# Designing a nanobody against an archaeal glycine cleavage H protein

The target is a probable glycine cleavage system H protein from unclassified Theionarchaea, or possibly one domain of it.

Target sequence: MKISDFEMPEGLYYSESYAWVKREGDLVRIGVIDFAVKLAGKIEYVDLPLYGEHFEKDEIFGTVESGKWVGEMIMPVSGEIADTNTPLLKNPSLVYDDPYGEGWLIVVNPDNMDDVSLLMSNPEEIKAWLKKEIKAAEKVKK

Starting nanobody, numbered sequentially along the chain: EVQLVESGGGLVQAGGSLRLSCVASGIKSRVLDMAWYRQPPGNERDWVATIMIFLRDFADSVKGRFTVSRDNAKNTLYLQMNSLEPEDTATYYCWDIKHEIWGQGTLVTVSS

Computed backbone of the complex, before any changes:
């Protein structure tokens, strides 16, 4: 689906920390939503965790950097890193250009898969939430 | 319900450093969209810095000298101020963007 100018694909789970989560068997794939990458702008650098590292929900697992901005990537569910998208180290623009495809960040073995069910998956809830996030970003004054 | 309390202000000599804290209470979400403002004596509040999950931005006058960070477990926002100048003297406020709530402020005085 599309909300304003931003893609929010169906069949994904979404965190309030701008992560998308896709179930792939007993694992989950995680990336950054379209709205967040467009807010950050052209991505110049990513810092991603290594295979086997463990993170709790809401911990920072990596960073996304544009020229003047640093975005903190926040863990949507507790788990262990099962794979990292190492091509992003050479081509970080994939995060911006294809956030739901080749711009994925990590694959995680969740501590408890039921935690994924607590994330946003209802289209009306996602729409209401993203509209609020867009409005909040517009309030930032200089 | 939401309350913000700043701390860490004080007197410092030019060239020195301070770290300010903003502790948030009553927040149900761990996503903190916050800003720092400052009010120099006898002047209006000026924007200093913004921190959102995927956005950090700074006023031109503080770029390269100030940084922001957060500790989500403590619901705390930090402003690290380095290479302080007398012109940085002000009461510093944190502001919760989504709830539109201000803290009480913490005074920073930079002496020459």
């Amino acid at each position: 689906m599309k909300i304003s100018d931003f893609e929010m694909p169906e069949g994904l789970y979404y965190s309030e920390s701008y992560a998308w989560v896709k179930r792939e068997g007993d694992l989950v794939r995680i990336g950054v939503i379209d709205f967040a990458v467009k807010l950050a702008g052209k991505i110049e650098y990513v810092d991603l965790p290594l295979y086997g590292e463990h993170f709790e929900k809401d911990e920072i697992f990596g960073t996304v950097e544009s020229g003047k901005w640093v975005g903190e990537m926040i863990m949507p569910v507790s788990g262990e890193i099962a794979d990292t998208n190492t091509p992003l180290l050479k081509n970080p623009s994939l995060v911006y250009d294809d956030p739901y495809g080749e711009g994925w960040l990590i694959v995680v073995n969740p501590d408890n898969m039921d935690d994924v069910s607590l994330l946003m998956s209802n289209p009306e809830e996602i729409k209401a939430w993203l509209k609020k996030e867009i409005k909040a970003a517009e309030k930032v004054k200089k | 319900e939401v309350q913000l309390v700043e701390s860490g202000g004080g007197l410092v000599q030019a060239g020195g450093s301070l770290r300010l804290s903003c502790v948030a209470s009553g927040i149900k979400s761990r996503v903190l969209d916050m800003a720092w403002y400052r009010q120099p004596p006898g002047n209006e509040r000026d924007w200093v810095a913004t921190i959102m999950i995927f956005l950090r931005d700074f006023a031109d006058s503080v770029k390269g000298r100030f940084t922001v960070s957060r500790d989500n477990a403590k619901n705390t926002l930090y402003l690290q101020m380095n290479s302080l100048e007398p012109e940085d003297t002000a009461t510093y406020y944190c502001w919760d963007i989504k709830h539109e709530i201000w803290g009480q402020g913490t005074l920073v005085t930079v002496s020459s």

All structures and binding effects here are computational predictions, and none is measured experimentally.

## The binder's CDR loops

Trial 1 makes I53R in CDR2, and predicted binding is weaker. Neither this variant nor the starting design settles into a reliable pose, so no contact explains the cost of the added charge.

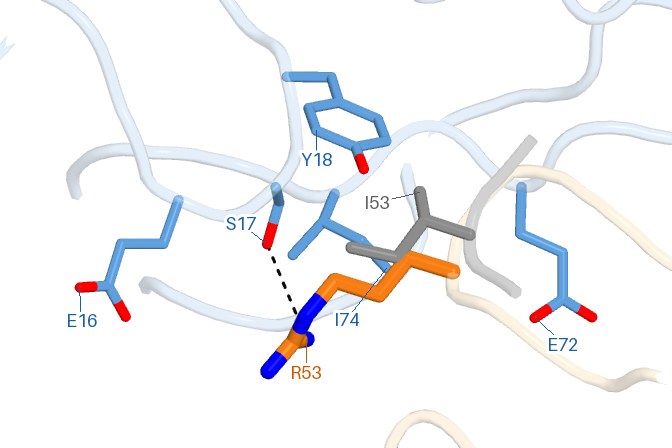
I53R near target E16, S17, Y18, E72 and I74, with the old side chain gray, the new one orange and the target's residues blue. Here and below, any dashes link polar atoms that lie close in one sampled model; the discussion ignores those that don't recur across predictions.

Trial 2, S29R in CDR1, leaves the prediction about level. The binder's placement stays uncertain with either serine or arginine.

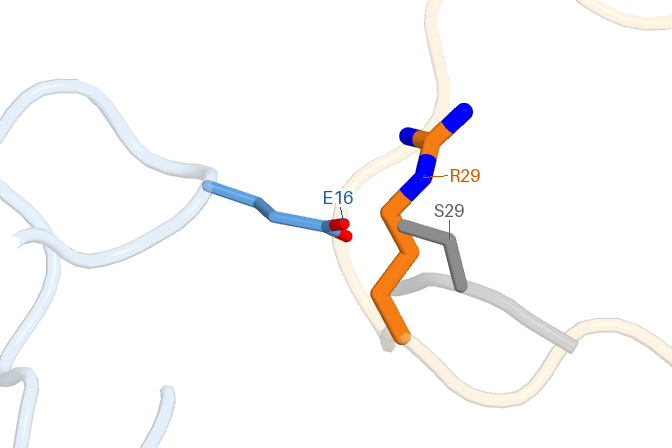
S29R beside target E16.

Trial 3 tries R56V in CDR2, and predicted binding hardly changes. Removing this charge yields no dependable pose either.

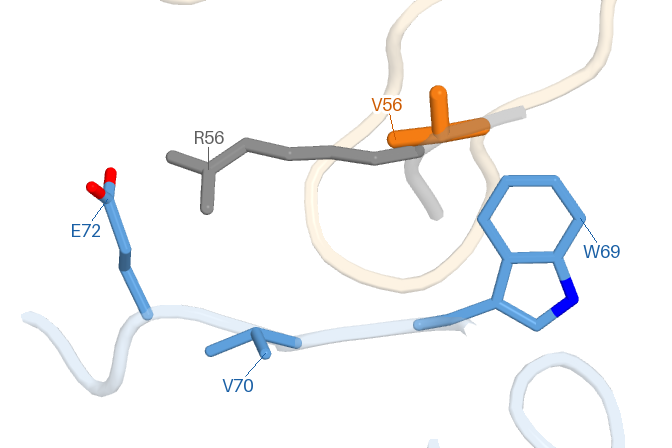
R56V with target W69, V70 and E72.

Trial 4 pairs R30Y/E100W, in CDR1 and CDR3, and comes out behind in the prediction. Aromatic rings replace charged side chains, but there is still no defined interface to interpret.

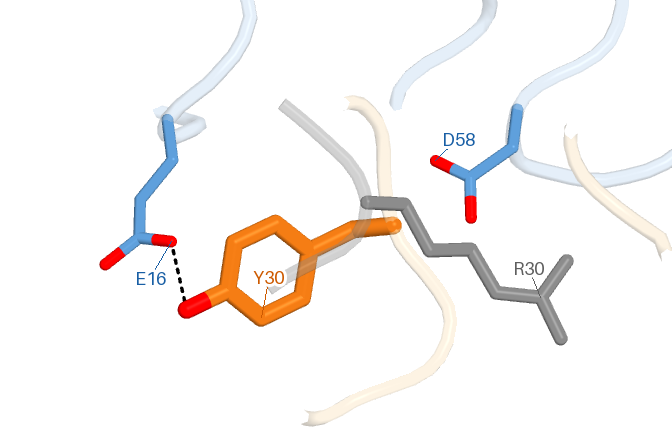
R30Y with target E16 and D58.

With F54N/D57S in CDR2, trial 5 comes out ahead in the prediction and becomes the best design so far. A credible pose now appears. The binder's N54 hydrogen-bonds to the backbone of target S17 and E72, rests against S17 and I74, and forms a main-chain hydrogen bond with E72. Its S57 bonds to the backbone of target K68 and lies against W69. Small polar side chains probably suit this exposed backbone, although the two substitutions cannot be credited separately.

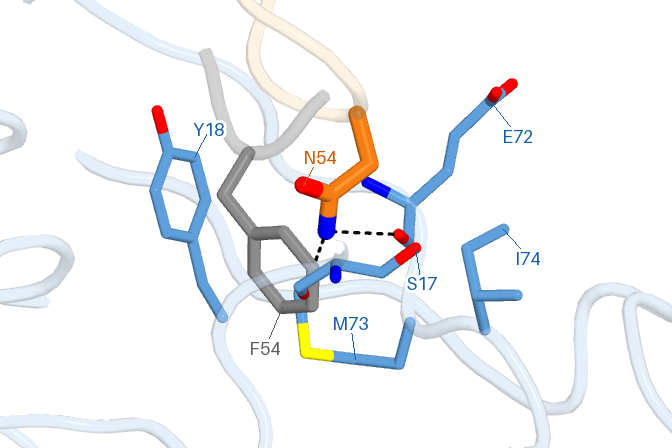
F54N with target S17, Y18, E72, M73 and I74, the old binder laid onto the new pose.

Trial 6 makes D33Y in CDR1, and predicted binding is stronger, so the tyrosine is kept. The aspartate sits close to the target's helical E133, negative charge against negative charge. Tyrosine instead hydrogen-bonds to E133 and packs against it and A136. Replacing repulsion with attraction likely outweighs the contacts lost between binder M52 and target A136, and between binder I53 and target E16.

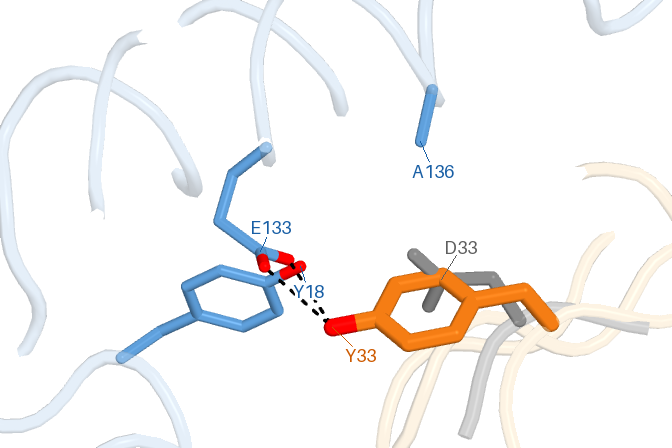
D33Y with target Y18, E133 and A136.

## The binder's position 33 and residues 55 to 58

Trial 7 combines L55V/R56K in CDR2, and predicted binding is far weaker. In the best design so far, L55 touches target Y18 and W69, while R56 has a main-chain bond to target V70 and a salt bridge to E72. The variant has no reliable pose. Lysine preserves the charge, so valine's shorter reach is a plausible cause, but it is not isolated.

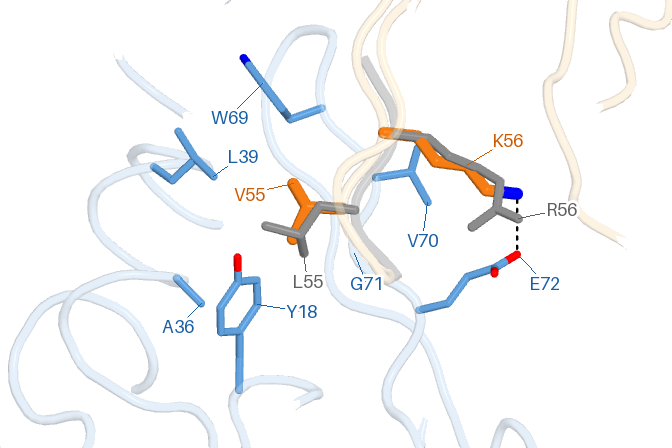
L55V/R56K with target Y18, A36, L39, W69, V70, G71 and E72.

Y33S/S57F, in trial 8, falls far behind in the prediction. The binder no longer docks convincingly. Serine may be too short to replace tyrosine against target E133, and phenylalanine cannot make the side-chain bond that S57 offers the backbone of target K68.

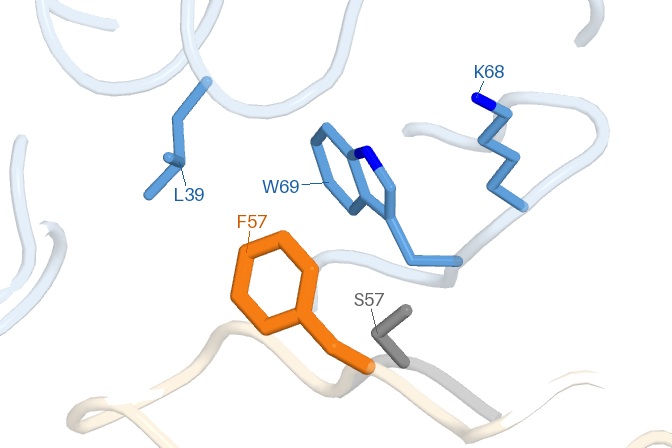
S57F with target L39, K68 and W69.

Trial 9 changes the same positions with Y33H/S57P, and predicted binding is again much weaker. The pose becomes uncertain. Histidine reaches less far than tyrosine, while proline lacks a hydroxyl and constrains the backbone, so either could be responsible.

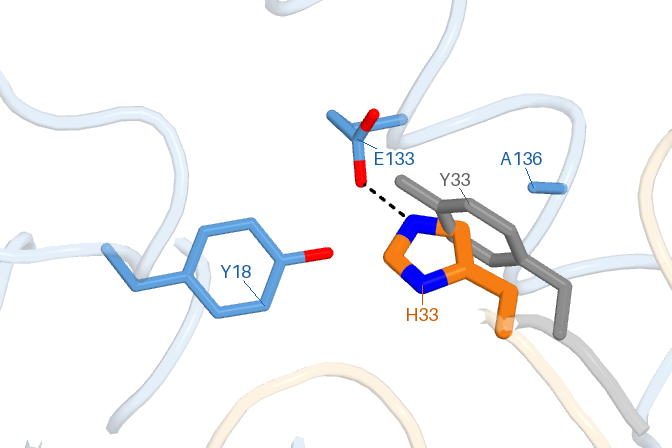
Y33H with target Y18, E133 and A136.

In trial 10, S57R/F58L in CDR2 comes out far behind in the prediction. A pose survives, with the binder's R57 lying against target K68, W69 and K142. However, the hydrogen bond to K68 gives way to neighboring positive charges, a likely penalty. Binder F58 only grazes K68, and leucine makes no lasting contact. Elsewhere, binder L55 gains target L39, but binder W47 and I97 lose target K141 and A136, respectively.

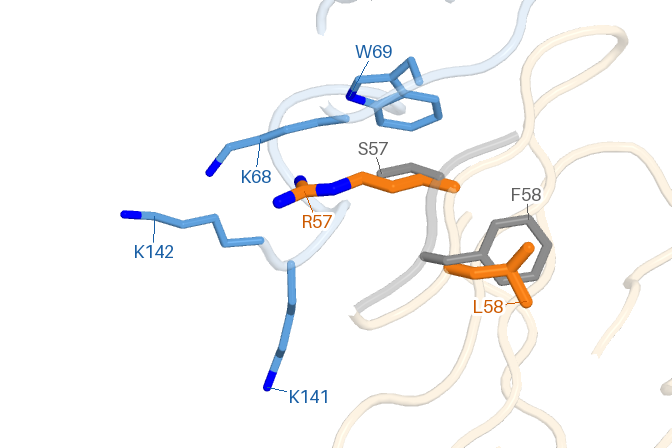
S57R/F58L with target K68, W69, K141 and K142.

## The surfaces around the target's Y18 and V140

Trial 11 introduces T50S/I97Y, in CDR2 and CDR3, and predicted binding is much weaker. Binder T50 normally contacts target W69 and V140, and I97 sits against target A136, K139 and V140. With the substitutions, no trustworthy pose remains. Losing threonine's methyl group or crowding in a ring could each disturb the fit around V140.

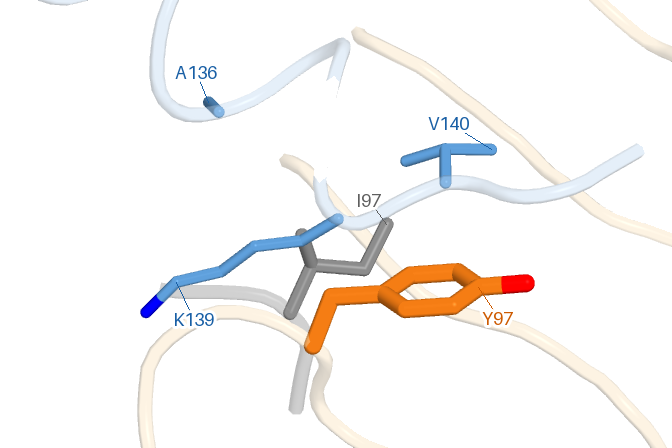
I97Y with target A136, K139 and V140.

Trial 12 makes L55Y alone and lands far behind in the prediction. Leucine's contacts with target Y18 and W69 give way to an uncertain placement. Tyrosine's bulk or its polar hydroxyl may be hard to accommodate there.

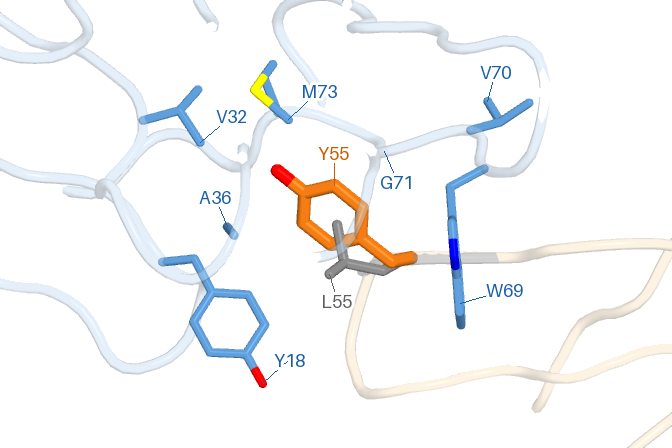
L55Y with target Y18, V32, A36, W69, V70, G71 and M73.

For Y33F/L55F, in trial 13, predicted binding is weaker. The binder's F55 keeps target Y18 and W69 and adds A36, A40, V64, G71 and M73. Its F33 still packs against target E133 and A136 but cannot hydrogen-bond to E133. Binder W47, T50 and I97 also lose target K141, V140 and A136, respectively. These losses appear to outweigh the extra packing.

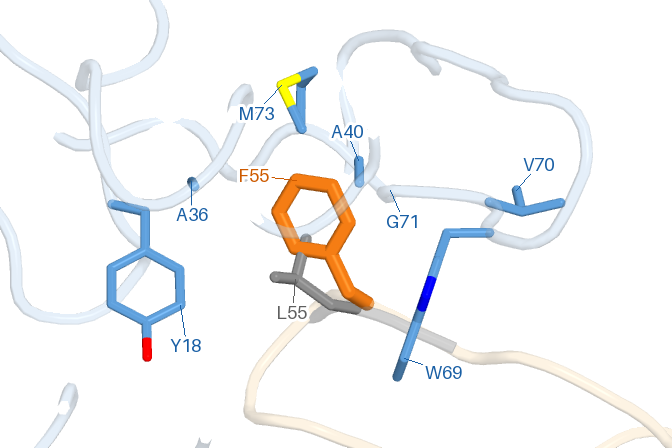
L55F with target Y18, A36, A40, W69, V70, G71 and M73.

Trial 14 makes I97E in CDR3, which comes out far behind in the prediction. Isoleucine's packing against target A136, K139 and V140 is lost along with a dependable pose. Although K139 is positive, this patch seems to need a nonpolar partner, perhaps for the lysine's hydrocarbon stem.

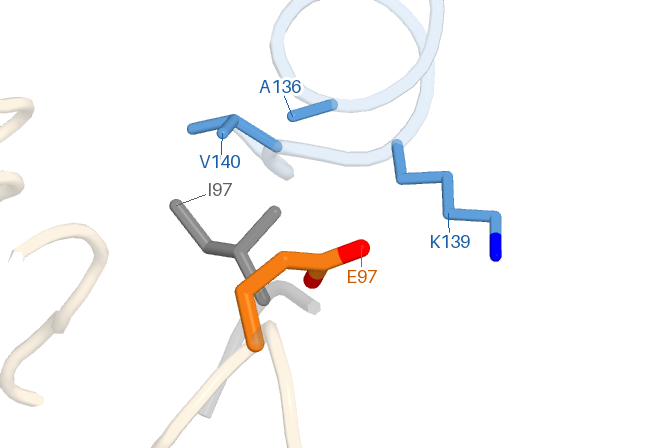
I97E with target A136, K139 and V140.

Trial 15 takes L55F alone, and predicted binding is stronger, making this the best design so far. The ring again extends beyond target Y18 and W69 to A36, A40, V64, G71 and M73. Binder M52 gains target A136 and V140, while W47 loses target K141.

Phenylalanine appears to fill a hydrophobic pocket that leucine only partly occupies, which points to the hydroxyl as tyrosine's problem in trial 12. This design also differs from trial 13 only at position 33, so Y33F accounts for that setback, probably through the missing hydrogen bond.

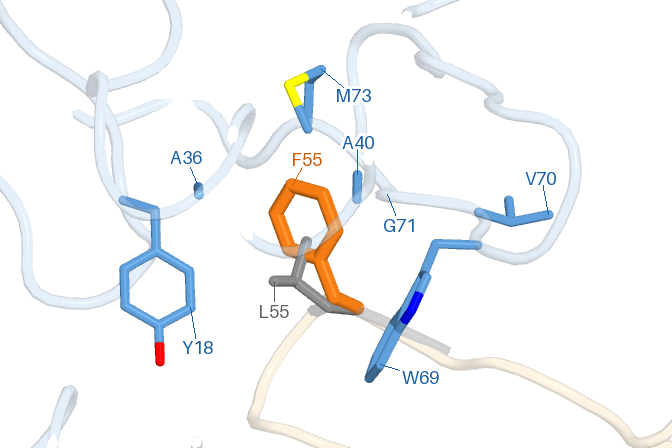
L55F with target Y18, A36, A40, W69, V70, G71 and M73.

In trial 16, M52I in CDR2 comes out behind in the prediction. Methionine reaches target A136, A137 and V140, whereas isoleucine keeps V140 and touches W69 but leaves both alanines. Binder T50 and W95 lose target V140 and K139, respectively, and the salt bridge from binder K98 to target E133 breaks. A shorter, branched side chain probably seats the binder less well against this helix.

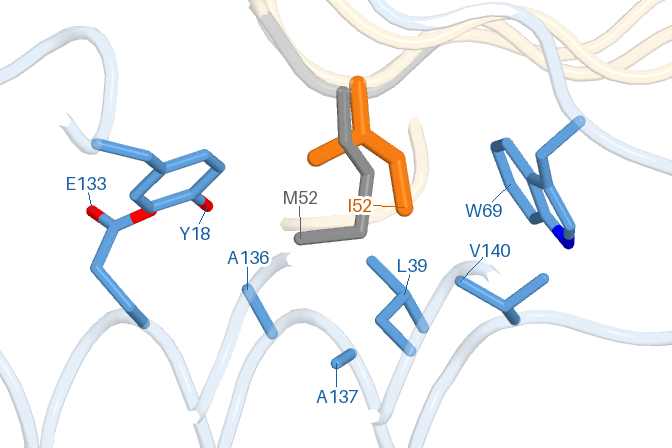
M52I with target Y18, L39, W69, E133, A136, A137 and V140.

Trial 17 combines I53Y/R56I in CDR2, and predicted binding is stronger, so both are kept. Position 53 now covers target E16 and S17 as well as Y18. Binder I56 gives up arginine's packing and salt bridge with target E72 but retains the main-chain bond to V70. Binder W47 regains target K141, T50 bonds to that residue's backbone, and M52 trades target V140 for L39. Broader packing may explain the gain, though neither substitution is tested alone.

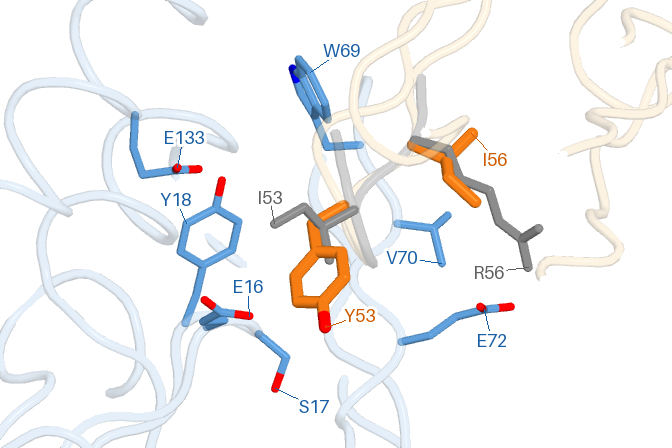
I53Y/R56I with target E16, S17, Y18, W69, V70, E72 and E133.

## The complete interface

The best design overall is that of trial 17, carrying D33Y/I53Y/F54N/L55F/R56I/D57S. It has a well-defined modelled interface and comes out far ahead of the start in the prediction.

Final nanobody: EVQLVESGGGLVQAGGSLRLSCVASGIKSRVLYMAWYRQPPGNERDWVATIMYNFISFADSVKGRFTVSRDNAKNTLYLQMNSLEPEDTATYYCWDIKHEIWGQGTLVTVSS

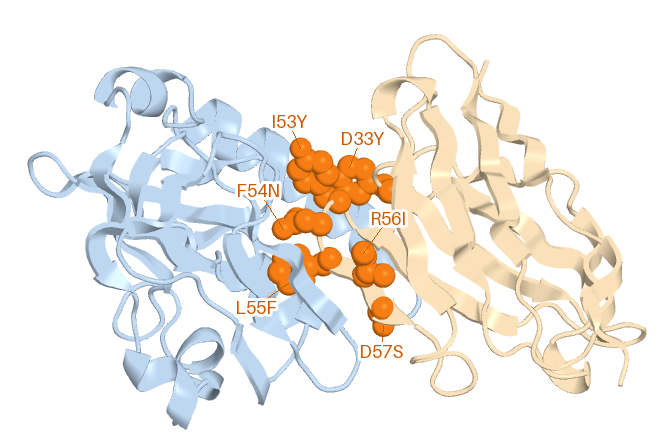
The final complex, with the target pale blue, the binder pale orange and side chains that differ from the start as orange spheres.

## What this target wants from a binder

The predictions favor an interface centered on CDR2, with phenylalanine at binder position 55 in the pocket between target Y18, W69 and M73. Around it, the small polar N54 and S57 bond to target backbone, and Y53 covers target E16 to Y18. Position 56 contributes a main-chain bond to target V70, and its charge appears dispensable.

Along the target's C-terminal helix, the predictions favor tyrosine at binder position 33 to bond with E133, flexible methionine at 52 against A136 and A137, and nonpolar isoleucine at 97 against A136, K139 and V140. Binder K98 and E100 add salt bridges to target E133 and K139, respectively.

They disfavor a hydroxyl on the ring at 55, its removal at 33, isoleucine at 52 and an acid at 97. Like charges are also best avoided, whether aspartate facing target E133 or, on the evidence of a paired substitution, arginine beside target K68.